# Fitting a nanobody to a helical surface of mixed chemistry

How does a binder cover nonpolar side chains when charged ones lie right beside them? Burying hydrocarbon is favorable, but stripping water from a charge is costly unless a polar partner takes its place. Our target, a bacterial DUF5615 family PIN-like protein, poses this problem on helices that mix alanine, leucine and isoleucine with arginine, aspartate and glutamate.

Target sequence: MRFLVDEQLPPALARYLSLAGHDAQHVSDIGLARAADSVVWREAMRIGAILVSKDEDFVSLVPSSQGQGRLIWMRTGNASRAAIIQTFEAALPQLLEALASGESIIEVNDGQSSS

Starting nanobody: EVQLVESGGGLVQPGGSLRLSCAASGRSINEYILAWYRQAPGKGRELVAGIAFIGFGHYADSVKGRFTISRDNAKNTLYLQMNSLRPEDTAVYYCAALDLFDDRPVFGGAADWDYWGQGTLVTVSS

Folding the sequences together gives this model.
């Protein structure tokens, strides 16, 4: 699959996805490190990438994309880079299964049930 | 800031086994995504196996079922167990580390990995 990792997430997450056999870039890899959300979203759709972001604002853009836009929404809070990657690594099998089944928004939490 | 030194290479017959080690110093391997790459004569480096935090490995198709990557955090060492070796596995094997705490943008190619070892030669020949 192809992924585009947003600025607020670590570039190392894109490297992890590449290690796992996917086509992954961070926005800094393609010159979009300080781009507006609309530019990032349009680029993700243009290249057929699933956007990975902490930013809730992208959630509202998915319905208007009419099936072109797909989002992994990272709700890990204020976590370290290592914790973000660990959370993503633990979730990856389920993420890939949900994407293959046609899910357009997949929410990732810290992996613990919460109150 | 981490130095990586590979060992365990050598000459082995087809079907044999070797275990490669990558000893790290300077910083804990817990701070890195780790991988083994190999380079056959006249070819580019190719990914063999990688490992992050949860400890299950990711493998190139050509080595799945034969090679196992692992890490020993107490010894600060990355391993590659190579079984059922074939002549096409002949290469210089490198360990590589990606710094989880380095924010700098990385532009394409081999520059994706921050640190590399010097390599250890594996020759599979009768």
């Amino acid at each position: 699959m192809r992924f585009l990792v947003d600025e607020q997430l670590p570039p190392a997450l894109a490297r992890y996805l590449s290690l796992a056999g996917h086509d992954a870039q961070h926005v800094s890899d393609i010159g979009l490190a300080r781009a507006a959300d609309s530019v990032v979203w349009r680029e993700a759709m243009r290249i057929g990438a699933i956007l990975v972001s902490k930013d809730e604002d992208f959630v509202s853009l998915v319905p208007s994309s009419q099936g072109q836009g797909r989002l992994i929404w990272m709700r890990t809070g204020n976590a370290s880079r290592a914790a973000i990657i660990q959370t993503f690594e633990a979730a990856l099998p389920q993420l890939l299964e949900a994407l293959a089944s046609g899910e357009s928004i997949i929410e990732v939490n810290d992996g613990q049930s919460s109150s | 800031e981490v130095q990586l030194v590979e060992s365990g290479g050598g000459l082995v017959q087809p079907g044999g086994s070797l275990r490669l080690s990558c000893a790290a110093s300077g910083r804990s391997i817990n701070e890195y995504i780790l991988a083994w790459y190999r380079q056959a004569p006249g070819k580019g480096r190719e990914l063999v196996a990688g490992i992050a935090f949860i400890g299950f490995g990711h493998y190139a198709d050509s080595v799945k079922g034969r090679f196992t990557i692992s890490r020993d955090n107490a010894k600060n060492t990355l391993y590659l167990q190579m079984n059922s070796l074939r002549p096409e596995d002949t290469a210089v094997y490198y360990c590589a580390a990606l710094d989880l705490f380095d924010d700098r943008p990385v532009f394409g190619g081999a520059a994706d990995w921050d640190y590399w070892g010097q390599g250890t030669l594996v020759t599979v020949s009768s």

All structures and binding outcomes here come from computation, not experiment. Residues are numbered sequentially along each chain, not by an antibody scheme. Each round alters the current lead, the best design so far, and is judged against it.

## The CDR2 edge and the neighboring CDR3 loop

Round 1 makes I54K in the binding loop CDR2, where Ile54 lies against target Glu89 and Ala90 and forms a backbone hydrogen bond with Glu89. The variant is predicted to bind worse. No reliable pose emerges, but nonpolar packing may be worth more here than a positive charge near the glutamate.

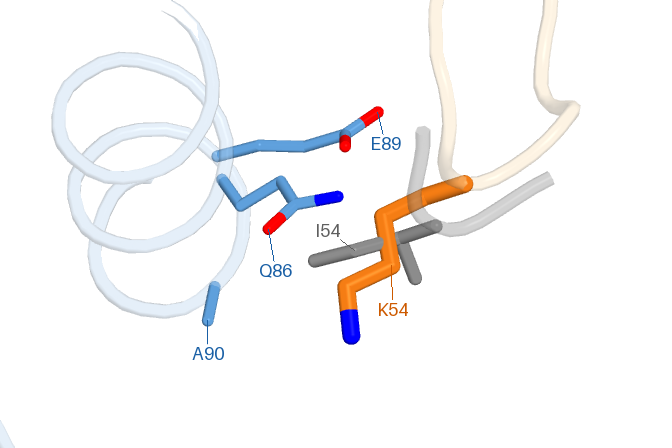
I54K beside target Gln86, Glu89 and Ala90, with the old side chain gray, the new one orange and target residues blue. These views use one predicted model apiece and draw its polar contacts as dashes; the text follows the consensus of the predictions, so the two can differ.

Round 2 tries H58Q, replacing a CDR2 histidine that touches target Ala20. Predicted binding is stronger, and this becomes the current lead. Gln58 reaches both Leu19 and Ala20, while CDR3 gains contacts with target Arg15, Asp29 and Arg81. The benefit may therefore come partly from the whole interface settling differently.

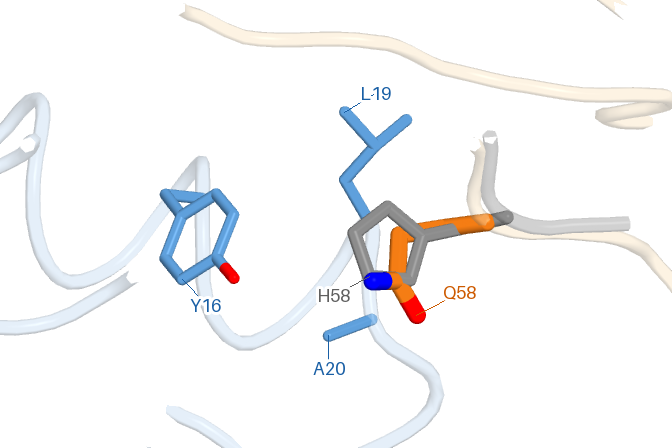
H58Q with target Tyr16, Leu19 and Ala20.

Round 3 combines G55I+F56L+P105D. Binder Gly55 and Phe56 only graze target Glu89, and Pro105 in CDR3 brushes target Arg15, Ser28 and Asp29. The result is a large predicted loss, with no dependable pose. Lightly contacting residues can still shape a loop, especially glycine and proline, though no single substitution can be blamed.

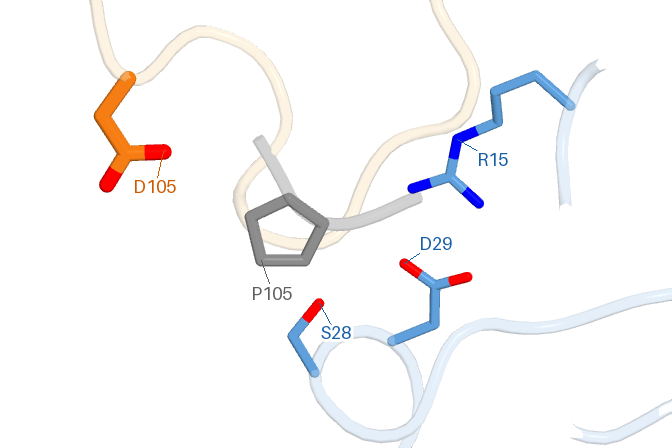
P105D, laid onto the earlier design's pose, near target Arg15, Ser28 and Asp29.

Round 4 makes L100I in CDR3. Leu100 rests on target Ala82 and has a backbone hydrogen bond to Arg81. The variant is predicted to bind better and is carried forward. Ile100 keeps that bond and nestles among target Ala12, Arg81, Ala82 and Ile85. Branching closer to the backbone may help hold the side chain in this largely nonpolar patch.

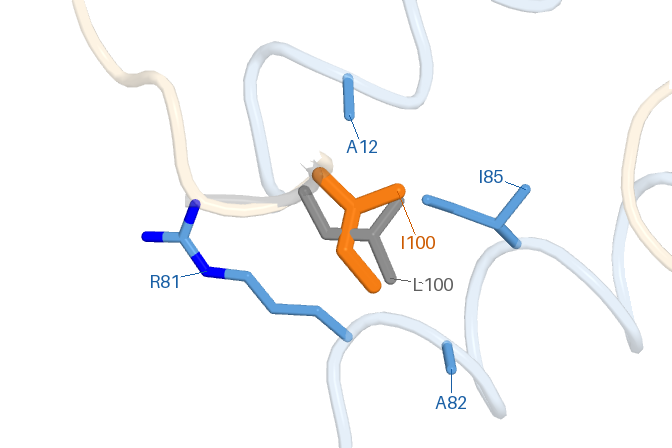
L100I among target Ala12, Arg81, Ala82 and Ile85.

Round 5 introduces F53Y+I54Y+P105Y. Binder Phe53 contacts target Ile85 and Gln86, Ile54 contacts Gln86, Glu89 and Ala90, and both form backbone hydrogen bonds with Glu89. Pro105 meets target Ser28. Predicted binding is far weaker, and the complex cannot be placed with confidence. The larger, hydroxyl-bearing side chains may crowd the interface or distort the loops.

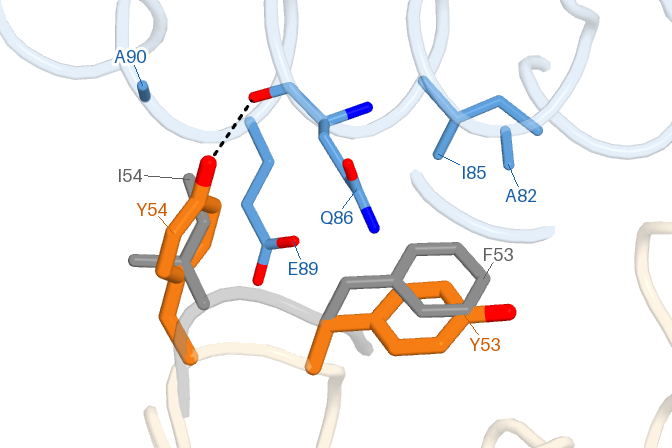
F53Y and I54Y near target Ile85, Gln86, Glu89 and Ala90.

Round 6 tests I54Y+G55T+Q58E. Ile54 covers target Gln86, Glu89 and Ala90, Gly55 skims Glu89, and Gln58 touches target Leu19 and Ala20. A large predicted loss follows. Tyr54 and Thr55 both make backbone hydrogen bonds to Glu89, but Tyr54 packs only against Gln86, and Glu58 loses Leu19. The added bond apparently cannot offset poorer packing or the new charge.

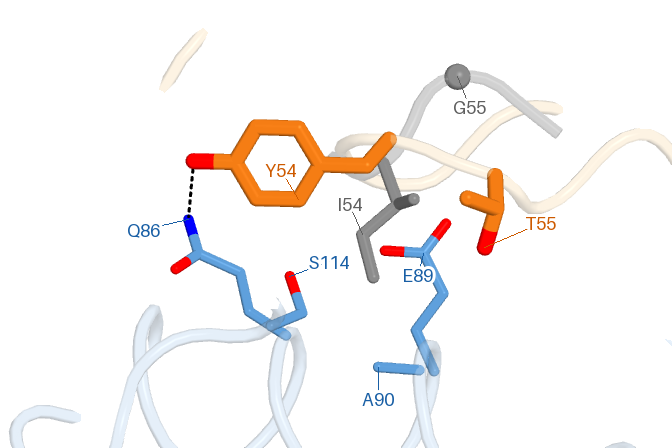
I54Y and G55T with target Gln86, Glu89 and Ala90.

## CDR3 and the target's arginines

Round 7 makes V106L. Binder Val106 leans on target Arg15 and forms a backbone hydrogen bond with Asp29. The variant is predicted to bind much worse. Leu106 keeps both interactions and even adds target Ala14, so the contacts do not explain the result.

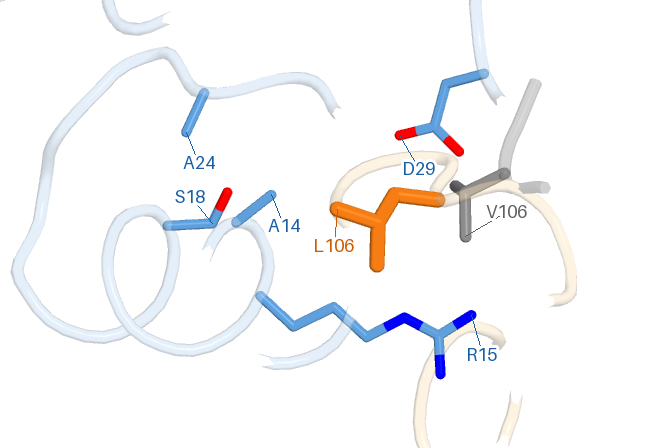
V106L near target Ala14, Arg15 and Asp29.

Round 8 pairs L34M+D103I. Leu34 in CDR1 hardly reaches target Leu19, while Asp103 touches target Pro11 and forms a salt bridge with Arg81. Predicted binding is much weaker, with no trustworthy pose. Isoleucine cannot pair with arginine's charge, a plausible cause, although the methionine's effect is not separated.

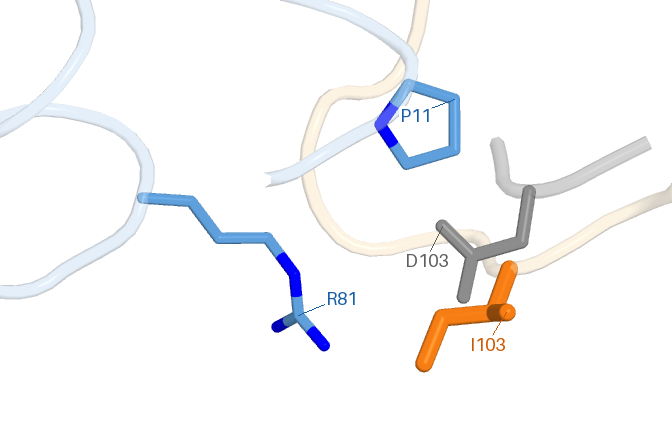
D103I beside target Pro11 and Arg81.

Round 9 tries G55S+F101V. Gly55 lies at the fringe of target Glu89, and Phe101 rests against target Arg81. The predicted loss is large, and the binding geometry is uncertain. Valine may be too small to cover arginine as a ring does, or serine may restrict a turn that glycine allows.

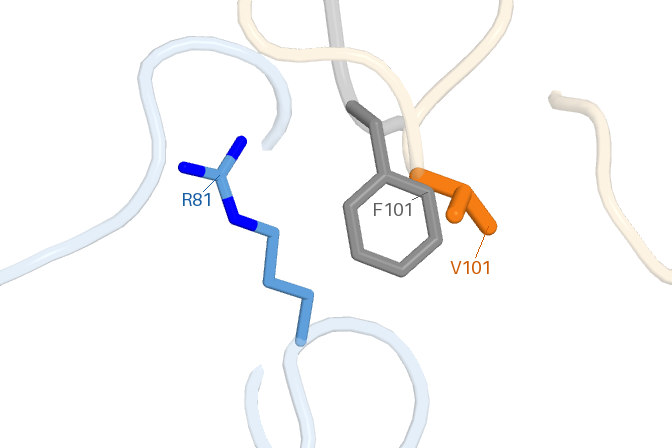
F101V, laid onto the earlier design's pose, beside target Arg81.

Round 10 makes F101I+D103E. Both original residues engage target Arg81, Phe101 by packing and Asp103 by a salt bridge, and Asp103 also touches Pro11. This variant is predicted to bind far worse and yields no reliable pose. Nonpolar character and charge are both preserved, which suggests that shape or reach matters at one or both positions.

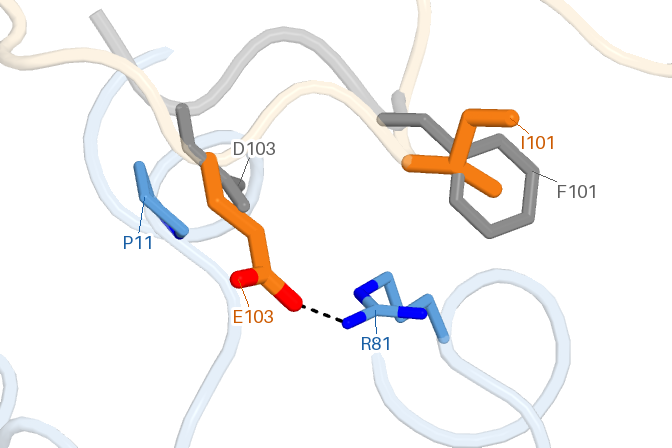
F101I and D103E with target Pro11 and Arg81.

Round 11 combines F53L+L98V+D102Y. Phe53 sits on target Ile85 and Gln86, Leu98 meets target Arg15, and Asp102 grazes target Pro11. Predicted binding is weaker. Leu53 retains its predecessor's contacts and adds Ala82, and Tyr102 gains a backbone hydrogen bond to Arg15. However, Val98 nearly loses Arg15, while binder Ile33 and Asp103 leave target Tyr16 and Pro11, respectively. These losses may outweigh the gains here and elsewhere in CDR2.

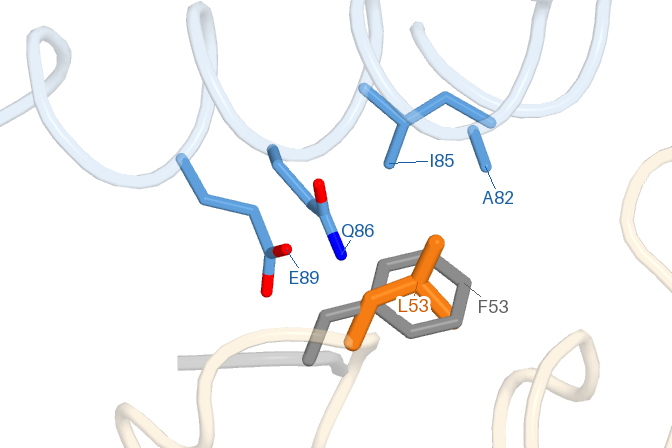
F53L against target Ala82, Ile85, Gln86 and Glu89.

## Around the target's Tyr16 helix

Round 12 tests A52Y+Q58M. Binder Ala52 touches target Tyr16, and Gln58 lies over target Leu19 and Ala20. The outcome is a large predicted loss, without a convincing pose. A space that suits alanine may have no room for tyrosine, though Met58 could also contribute.

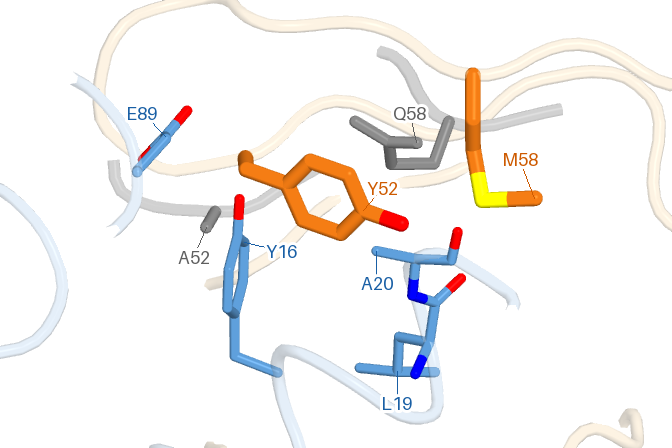
A52Y and Q58M near target Tyr16, Leu19 and Ala20.

Round 13 makes G55K+I100L. Gly55 brushes target Glu89, while Ile100 occupies the patch of target Ala12, Arg81, Ala82 and Ile85. Predicted binding is far weaker. Leu100 keeps the same partners, so these alone cannot distinguish the two isomers. Lys55 finds no lasting contact, and binder Ile54 loses target Gln86, although binder Asp102 gains Arg15. Altered shape in either loop could be responsible.

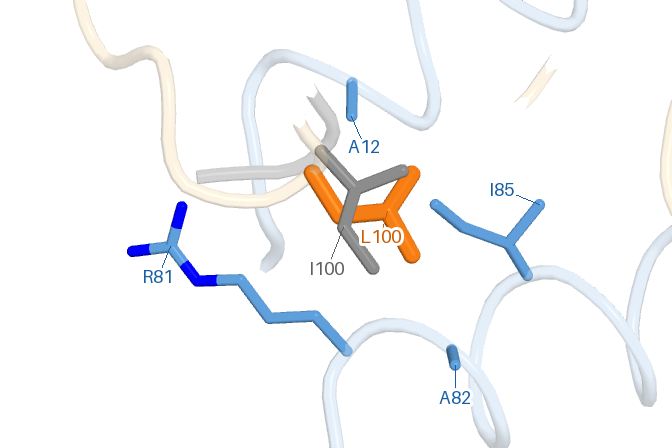
I100L among target Ala12, Arg81, Ala82 and Ile85.

Round 14 pairs Q58H+F107R. Gln58 contacts target Leu19 and Ala20, and Phe107 in CDR3 scarcely meets target Asp29. The pair brings a predicted gain and enters the current lead. His58 keeps both neighbors and adds packing and a hydrogen bond with target Tyr16, while Arg107 has no stable partner. Since glutamine beats histidine in round 2, either the preference at 58 depends on its surroundings or Arg107 helps indirectly.

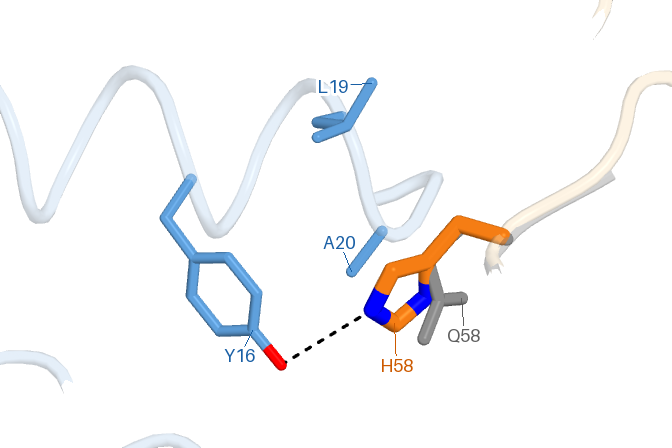
Q58H with target Tyr16, Leu19 and Ala20.

Round 15 tries H58D, replacing the ring that now bonds to target Tyr16 and covers Leu19 and Ala20. The variant is predicted to bind much worse. Asp58 still touches Leu19 and Ala20 but loses Tyr16. A carboxylate is probably costly to bury on this nonpolar surface, consistent with the Glu58 variant in round 6.

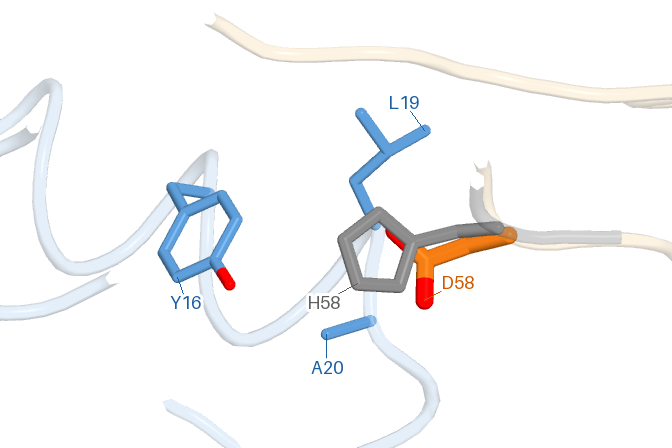
H58D with target Tyr16, Leu19 and Ala20.

Round 16 introduces G50W+V106K. Gly50 in CDR2 just reaches target Leu19, and Val106 contacts target Arg15 and Asp29, with a backbone hydrogen bond to the latter. Predicted binding is weaker, and the pose shifts. Trp50 covers target Tyr16, Leu19 and Ala20, but binder Leu47 and His58 lose packing there, and Lys106 has no persistent contact. The tryptophan seems to displace existing interactions as it makes its own.

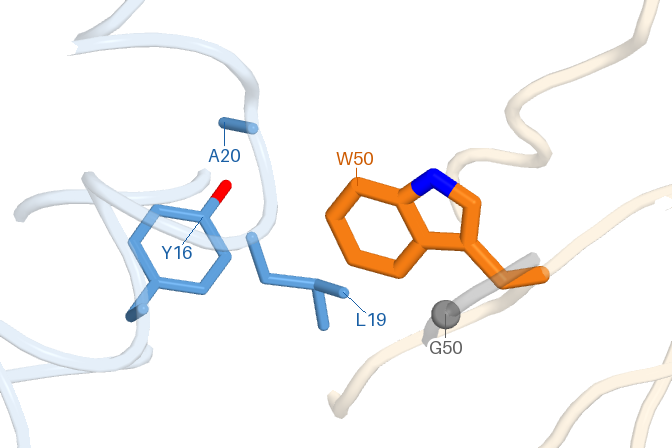
G50W near target Tyr16, Leu19 and Ala20.

## The target's Glu89 helix and the interface rim

Round 17 combines I54R+H58F+I100T. Ile54 touches target Gln86, Glu89 and Ala90, His58 bonds to target Tyr16, and Ile100 fills the patch around target Ala82. The result is a predicted loss. Arg54 loses Gln86, Phe58 packs but cannot make the hydrogen bond, and Thr100 gives up packing against Ala12 and Arg81. A new salt bridge from binder Asp102 to target Arg15 apparently does not compensate.

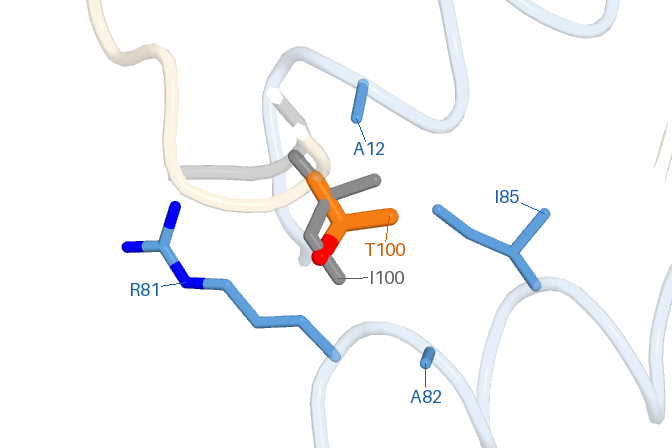
I100T among target Ala12, Arg81, Ala82 and Ile85.

Round 18 tests L34N+I54L+D112M. Leu34 grazes target Leu19, Ile54 lies on target Gln86, Glu89 and Ala90, and Asp112 in CDR3 has no regular partner. The variant is predicted to bind better and becomes the current lead. Asn34 and Leu54 reproduce the earlier contacts, while Met112 lies against target Arg15. Elsewhere, binder Pro105 gains Ser28, while His58 and Val106 lose packing with Leu19 and Asp29, respectively. Methionine may help by covering arginine's hydrocarbon stem, but its contribution is not isolated.

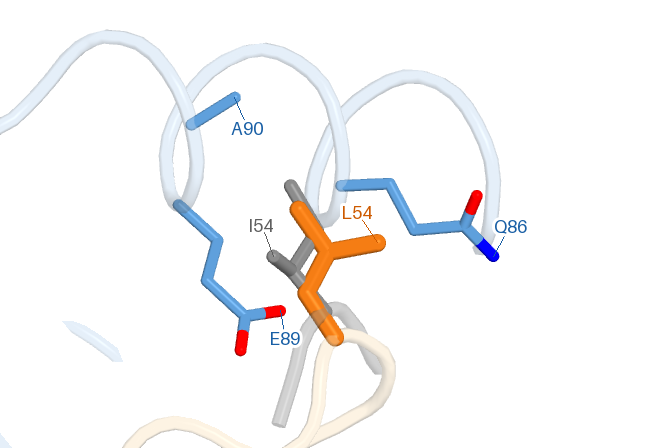
I54L beside target Gln86, Glu89 and Ala90.

## The whole interface

The round 18 design is the best overall. It carries L34N+I54L+L100I+F107R+D112M, with position 58 back at its original histidine. It is predicted to bind far better than the starting nanobody, and its interface is modelled with confidence.

Final sequence: EVQLVESGGGLVQPGGSLRLSCAASGRSINEYINAWYRQAPGKGRELVAGIAFLGFGHYADSVKGRFTISRDNAKNTLYLQMNSLRPEDTAVYYCAALDIFDDRPVRGGAAMWDYWGQGTLVTVSS

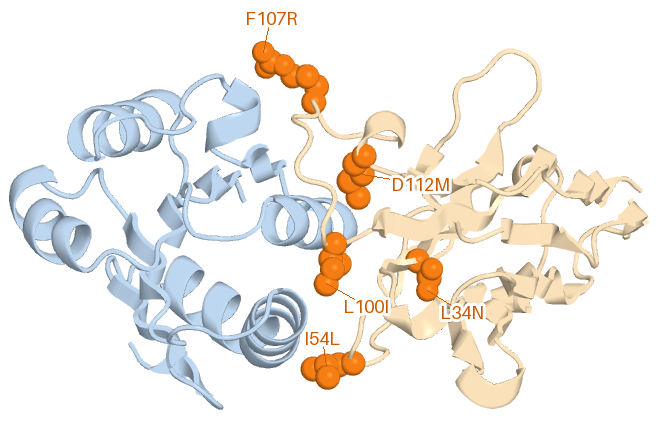
The final complex, with the target pale blue, the binder pale orange and side chains that differ from the start as orange spheres.

In CDR2, the predictions favor nonpolar side chains along target Ala82 to Ala90: phenylalanine at 53 and leucine or isoleucine at 54, both with backbone hydrogen bonds to Glu89. Around target Tyr16, Leu19 and Ala20, they favor a small Ala52 and a neutral, polar histidine or glutamine at 58, with binder Leu47 and Trp113 covering Leu19.

In CDR3, they favor isoleucine at 100, with aromatic Phe101 and short, acidic Asp103 at target Arg81. Binder Leu98, Val106 and Met112 offer nonpolar packing to target Arg15, while Arg104 and Val106 make backbone hydrogen bonds to Arg15 and Asp29, respectively.

The clearest substitutions to avoid, each predicted to weaken binding on its own, are lysine at 54, aspartate at 58 and leucine at 106. Combined substitutions also argue, less directly, against replacing Gly55 or adding bulk at 50 and 52. Overall, the predictions favor meeting this target's charged residues with closely fitted packing and backbone hydrogen bonds, while keeping the salt bridge to Arg81.